User: The target is a bacterial Holliday junction resolvase.

Target sequence: MTDLNPVSFFVPGEPQGKGRPRVGSVAGQARMFTPAKTLAYEGVIAFAAQQAMDGRALITGPVLLEMNMLHPIRDSWSKKKKAGALAGEIAPTIKCDADNCLKAVCDALNNIVWKDDVQVVNVSLSKRFAATPGVRVRIVPLTMLPA

Starting binder: QEIEINLDDSDEEITAKILEALESEEDSDEKLIDLALQLKEKGKAKIFARRFINLLKEEGELQ

Co-folded model of the target and the binder:
Amino acid sequence: MTDLNPVSFFVPGEPQGKGRPRVGSVAGQARMFTPAKTLAYEGVIAFAAQQAMDGRALITGPVLLEMNMLHPIRDSWSKKKKAGALAGEIAPTIKCDADNCLKAVCDALNNIVWKDDVQVVNVSLSKRFAATPGVRVRIVPLTMLPA
Amino acid sequence: QEIEINLDDSDEEITAKILEALESEEDSDEKLIDLALQLKEKGKAKIFARRFINLLKEEGELQ
């Protein structure tokens, strides 16, 4: 039975993306290393997604992926700046880059929500400040046919 | 300082402990590895533990 209901979940913690690979040496050869923090963050995403799927079958058709990156308000800011940030009048032009966060989410959701992130045919992505930092994710199954 | 996974921890409590380790300024990698091994041993948050441990083995960070 095909379930067309959206799947929604919240990834707690300050938004993160894939970290810069580190260059190291093993047996005299240069190697690229992915930081453990990047791997752990993808695991947190996968854990939240699995809870939201609650045993539901993988989505097999095209989807819309909606993401809202919610950056923390800084304690050092003036009351006016904090209020403006919460009102959406000040935007987070800071790390993490939106495309890096998108990559982390898409990689984390393979075999959890969908088989392959090639199923994502539309993306809506925003960055804003919020009182509770995190990433709000919503996946909407679409009715068009896959190629 | 050791972060302990208890058998009666909820999914929310487990997530909070992972984030505590993730956001640690020092020894975050060691704390995350320890938490993943505890979760695997105790049969908790299996998707996080399995993914994290497997990726570390592929990267050569864990045996």

Reply: All structures and outcomes here are computed predictions, plausible but untested by experiment.

User: The first candidate is A45I/E61L, in the binder's loops. Ala45 rests on target Phe47, and Glu61 grazes target Phe33. What happens?

Reply: Predicted binding is reduced. The binder has no reliable placement, so neither swap can be singled out.

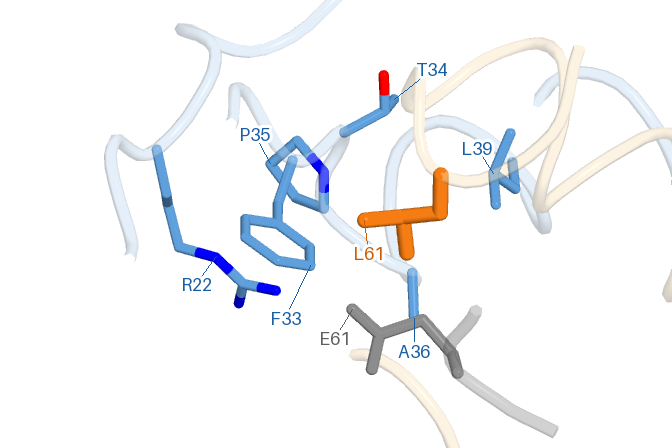
E61L overlaid on the starting pose near target Phe33 and Ala36, with the old side chain gray, the new one orange and target residues blue. Here and below, any dashes link polar atoms that lie close in one sampled model; the description keeps to bonds found in a majority of the models.

User: What about I47S/R51L, in helix 3? Ile47 touches target Ala46, Gln50 and Ile112, while Arg51 meets target Ala108.

Reply: This pair is predicted to bind worse, and its position is uncertain. Small, polar serine may give up useful nonpolar contact.

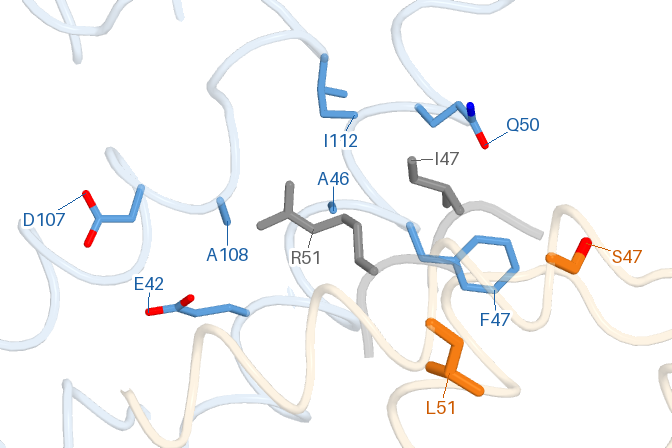
I47S/R51L overlaid on the starting pose near target Ala46, Gln50 and Ala108.

User: L22Q/R51V changes Arg51 along with Leu22, which lies in helix 1 against target Ala40 and Tyr41.

Reply: Predicted binding is weaker, with no dependable contacts to inspect. Glutamine may suit that nonpolar patch poorly, though losing arginine could also matter.

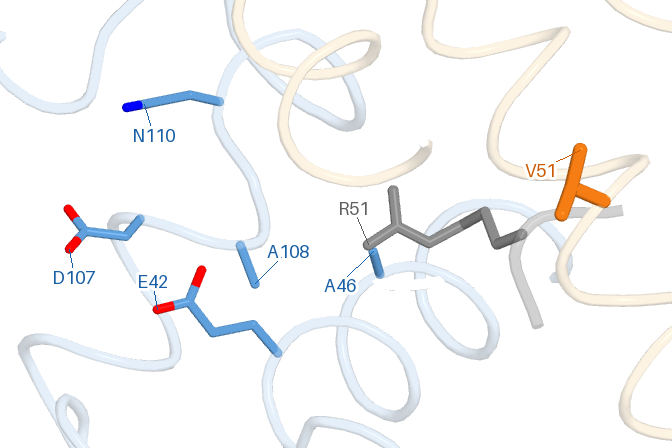
R51V near target Glu42, Asp107 and Ala108.

User: And I47F/F48P? Next to binder Ile47, Phe48 sits against target Ala40 and Gly43.

Reply: The swaps are predicted to destabilize the complex, leaving its arrangement unclear. Proline removes an aromatic ring and a backbone hydrogen bond donor, so it may distort helix 3.

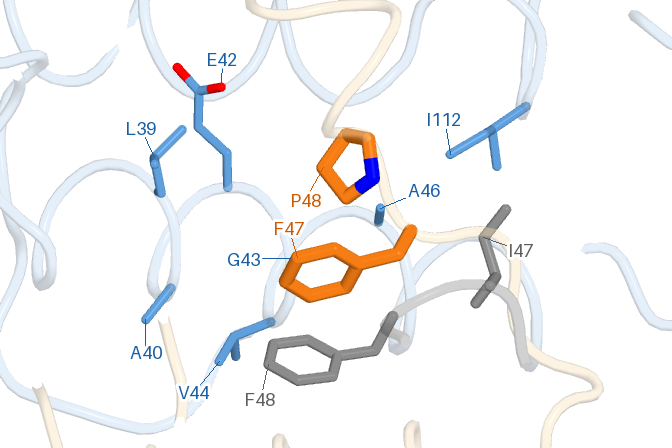
I47F/F48P near target Ala40, Gly43 and Ala46.

User: R51V/L56F replaces Arg51 and another helix 3 residue, Leu56, which touches target Leu39.

Reply: Predicted binding is reduced, and the starting design remains the current lead. No trustworthy structure emerges to explain why.

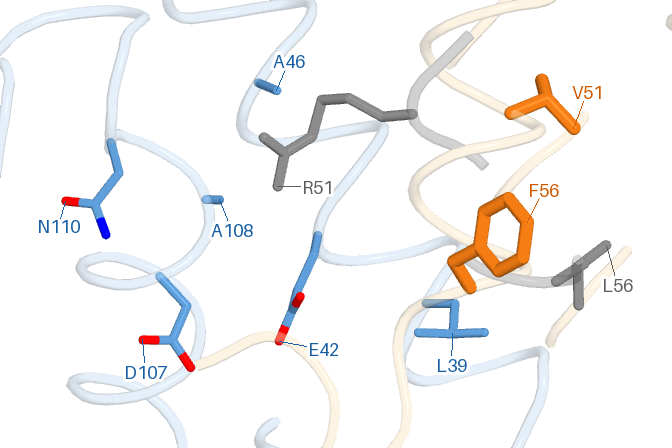
R51V/L56F superimposed on the starting pose near target Leu39 and Ala108.

User: How does T15I/L32I fare? Thr15 in helix 1 contacts target Pro12, and Leu32 in helix 2 contacts target Ala40.

Reply: Predicted binding is improved, making this the current lead. Ile15 lies against target Val44 and Phe47, while Ile32 reaches target Ala36 as well as Ala40. Binder Phe48 gains target Phe47 but loses Ala40, among other adjustments. Replacing threonine's hydroxyl with more hydrocarbon plausibly suits this greasy patch, although either swap could be responsible.

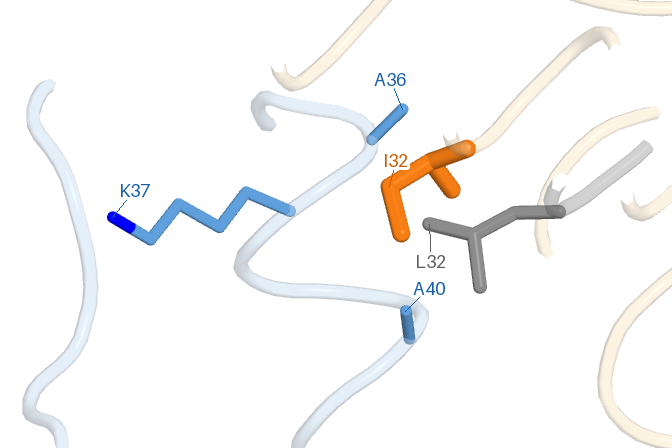
L32I beside target Ala36, Lys37 and Ala40.

User: I15V/E61D shortens both Ile15, on target Val44 and Phe47, and Glu61, which skims target Arg22 and Phe33.

Reply: Predicted binding is much weaker, and the binder cannot be placed with confidence. Valine may fall short of the nonpolar patch, but aspartate's effect is not separated.

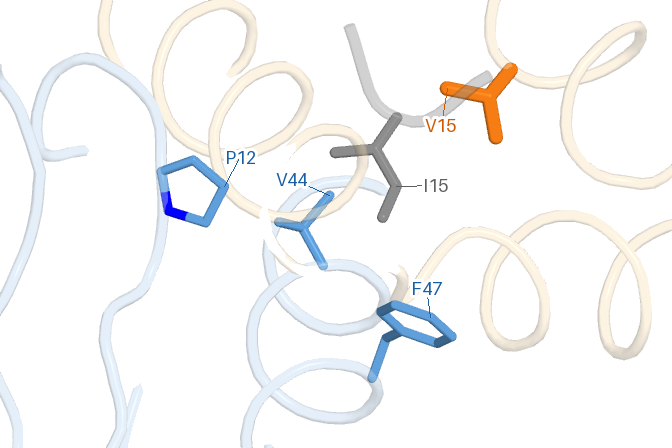
I15V overlaid on the lead's pose near target Pro12, Val44 and Phe47.

User: What does I47F/E61L do? Binder Ile47 now touches target Gln50, with Glu61 still brushing target Arg22 and Phe33.

Reply: It is predicted to bind far better and becomes the current lead. Binder Phe47 contacts the target's Phe47 and Gln50, and Leu61 settles against target Phe33 and Ala36. Added nonpolar contact is the likely benefit. Both swaps appear in earlier losing pairs, so their partners or the surrounding sequence seem to matter.

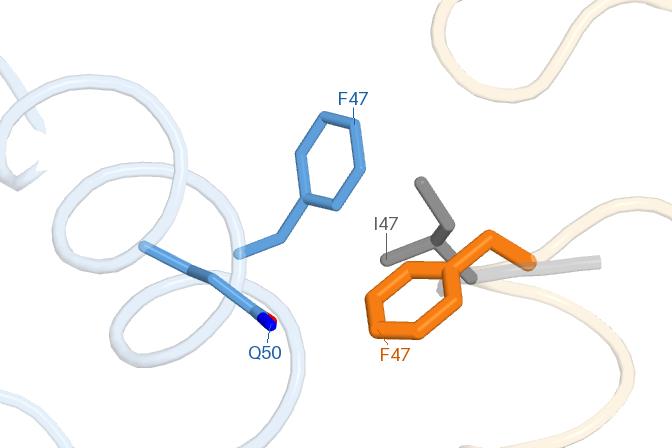
Binder swap I47F beside target Phe47 and Gln50.

User: Next is D8G/L55F. Loop residue Asp8 has no lasting target contact, and Leu55 in helix 3 lightly touches target Leu39 and Gly43.

Reply: Predicted binding is greatly reduced. Gly8 also lacks a lasting contact, and Phe55 meets target Leu39, but the binder shifts. Its Asp29 loses a hydrogen bond to the target Ala36 backbone. Its Glu23 gains one to the target Glu14 backbone, at the price of bringing two negative charges close. The bulkier ring or a looser loop might cause the shift.

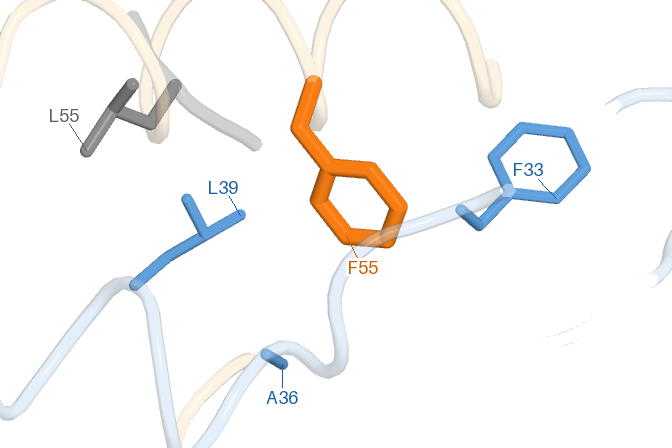
L55F near target Phe33, Ala36 and Leu39, with the old binder overlaid on the new pose.

User: And K42A/E59R? Lys42 in helix 2 makes no consistent target contact. Glu59 in helix 3 touches target Phe33, Thr34 and Leu39, hydrogen bonding to Thr34's backbone and side chain.

Reply: This candidate is predicted to bind far worse, with no settled placement. Arginine reverses the charge and cannot replace glutamate as a hydrogen bond acceptor, a plausible cause, though Ala42 may contribute.

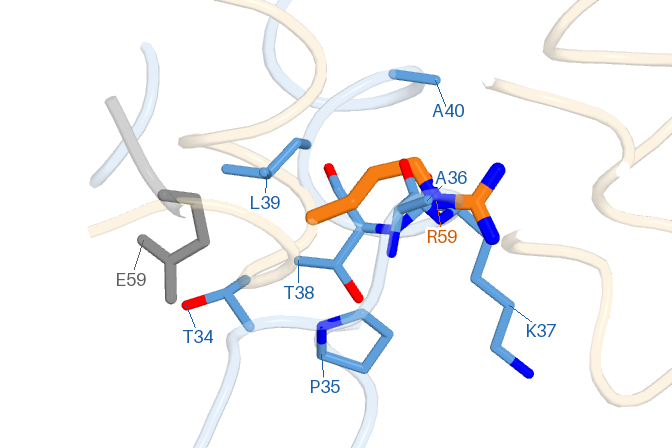
E59R superimposed on the lead's pose near target Thr34 and Leu39.

User: Consider D29G/F47N. Asp29 in helix 2 forms a salt bridge with target Arg22 and hydrogen bonds to the backbone of target Ala36 and Lys37. Binder Phe47 rests on target Phe47 and Gln50.

Reply: The pair is predicted to destabilize the complex severely, and its new contacts are uncertain. Glycine cannot supply aspartate's polar links, and asparagine offers little nonpolar surface, so both may hurt.

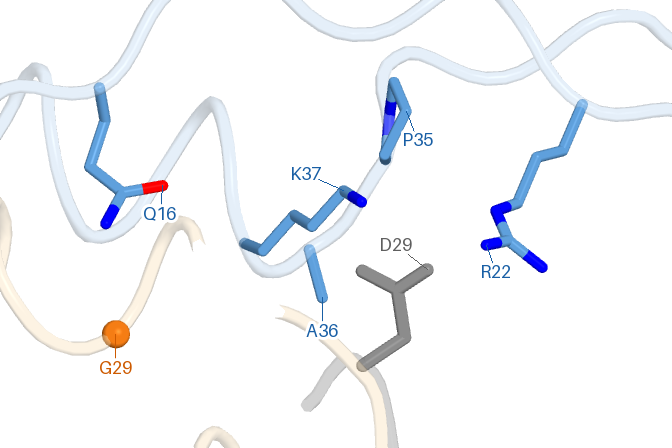
D29G overlaid on the lead's pose near target Arg22, Ala36 and Lys37.

User: F47I/L61Y replaces that same binder Phe47, plus Leu61, which contacts target Phe33 and Ala36. What follows?

Reply: Predicted binding is stronger, and this becomes the current lead. Ile47 keeps the contact with target Phe47. Tyr61 lies against target Pro35, Ala36 and Leu39 and hydrogen bonds to the Thr34 backbone, while binder Glu59 loses its bond to that threonine's side chain. Tyrosine's combination of ring and hydroxyl may suit this partly polar surface, though its effect is not isolated here.

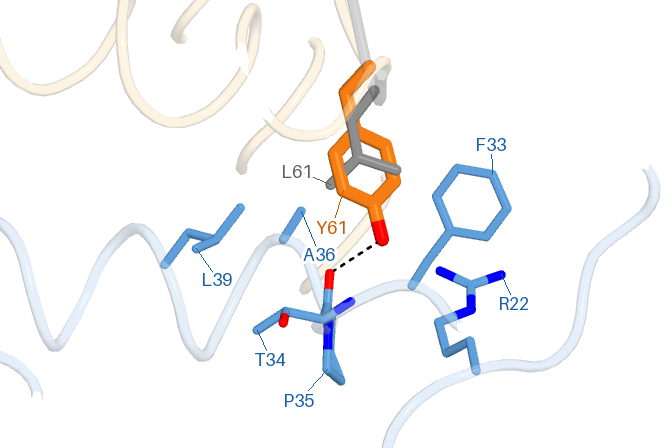
L61Y beside target Thr34, Pro35, Ala36 and Leu39.

User: What about L19V/I33L? Leu19 in helix 1 touches target Pro12 and Gly13, and Ile33 in helix 2 touches target Ala36.

Reply: Predicted binding is essentially unchanged, so neither swap is kept. Val19 retains only target Pro12, and Leu33 still meets target Ala36. Binder Glu23 gains a hydrogen bond to the target Glu14 backbone while binder Asp29 loses some packing, so the changes may cancel.

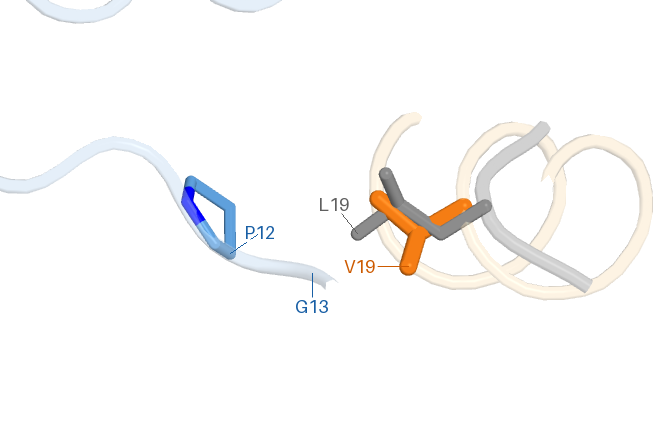
L19V beside target Pro12 and Gly13.

User: E12K/E59Q changes Glu12 in helix 1, which grazes target Phe47, and Glu59, still bonded to the target Thr34 backbone.

Reply: Predicted binding is sharply reduced, with no clear bound arrangement. Glutamine keeps glutamate's size, hinting that charge matters at position 59, but the charge reversal at position 12 could also be responsible.

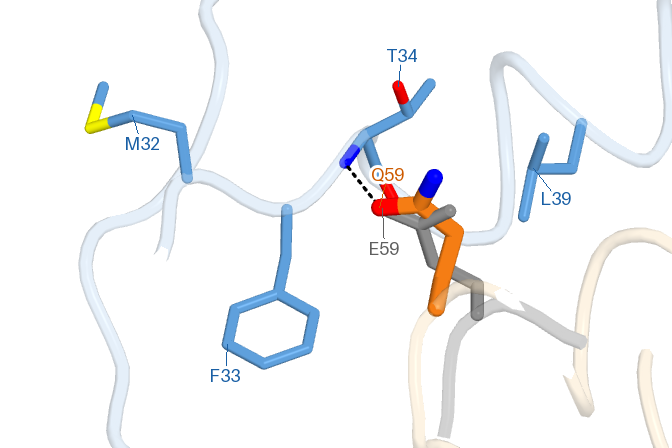
E59Q near target Phe33, Thr34 and Leu39.

User: How about I15Y/Y61W? Ile15 sits on target Val44 and Phe47, and Tyr61 on target Thr34, Pro35, Ala36 and Leu39.

Reply: It is predicted to bind much worse, and its placement is unresolved. The larger rings may crowd their sites, and tryptophan lacks tyrosine's hydroxyl.

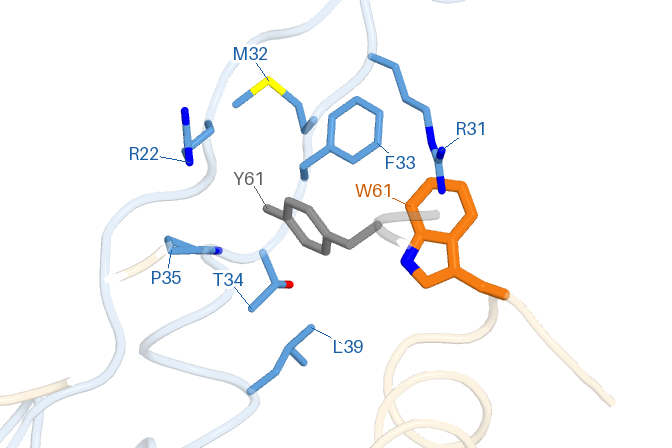
Y61W overlaid on the lead's pose near target Phe33, Thr34 and Pro35.

User: And R51W/Y61L? Arg51 now contacts target Ala46, and Tyr61 has its hydrogen bond to target Thr34.

Reply: Predicted binding is far weaker, without a reliable structure. Leucine's side chain cannot form that bond, yet it is tolerated in an earlier lead, so bulky Trp51 may share the blame.

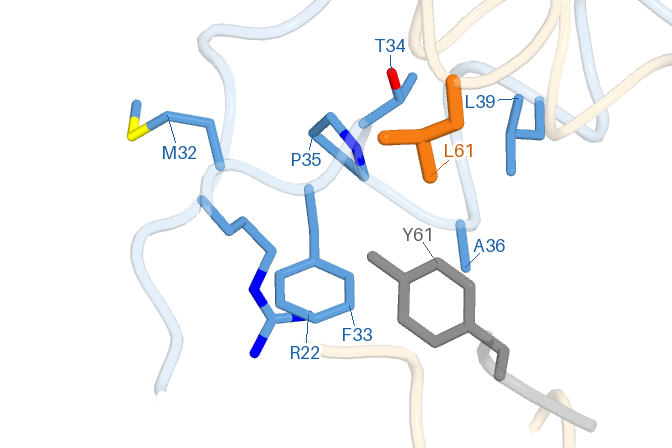
Y61L superimposed on the lead's pose near target Thr34, Pro35 and Leu39.

User: Which design is best overall?

Reply: The one carrying T15I/L32I/E61Y, with position 47 back at isoleucine. It is predicted to bind far better than the starting design, with a confidently modelled interface.

Final binder: QEIEINLDDSDEEIIAKILEALESEEDSDEKIIDLALQLKEKGKAKIFARRFINLLKEEGYLQ

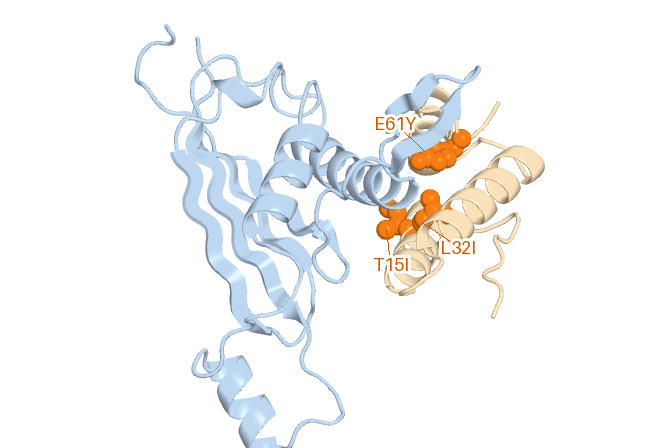
The final complex, with the target pale blue, the binder pale orange and side chains that differ from the start as orange spheres.

User: What does this target want from a binder?

Reply: The predictions favor nonpolar side chains along the target's helix. Binder Ile15, Ile47 and Phe48 gather around target Phe47, while Ile32, Phe52 and Leu56 cover target Ala36, Leu39 and Ala40. Phenylalanine also fits at binder position 47.

They also favor polar anchors near that helix's start: acidic Asp29 for target Arg22 and the Ala36 and Lys37 backbone, and acidic Glu59 with aromatic, hydrogen bonding Tyr61 for the target Thr34 backbone.

In the binder, they disfavor removing those acids, replacing Arg51, putting proline at 48 or small polar residues at 47, and shrinking or enlarging Ile15. Because the swaps come in pairs, each single-position preference remains an inference.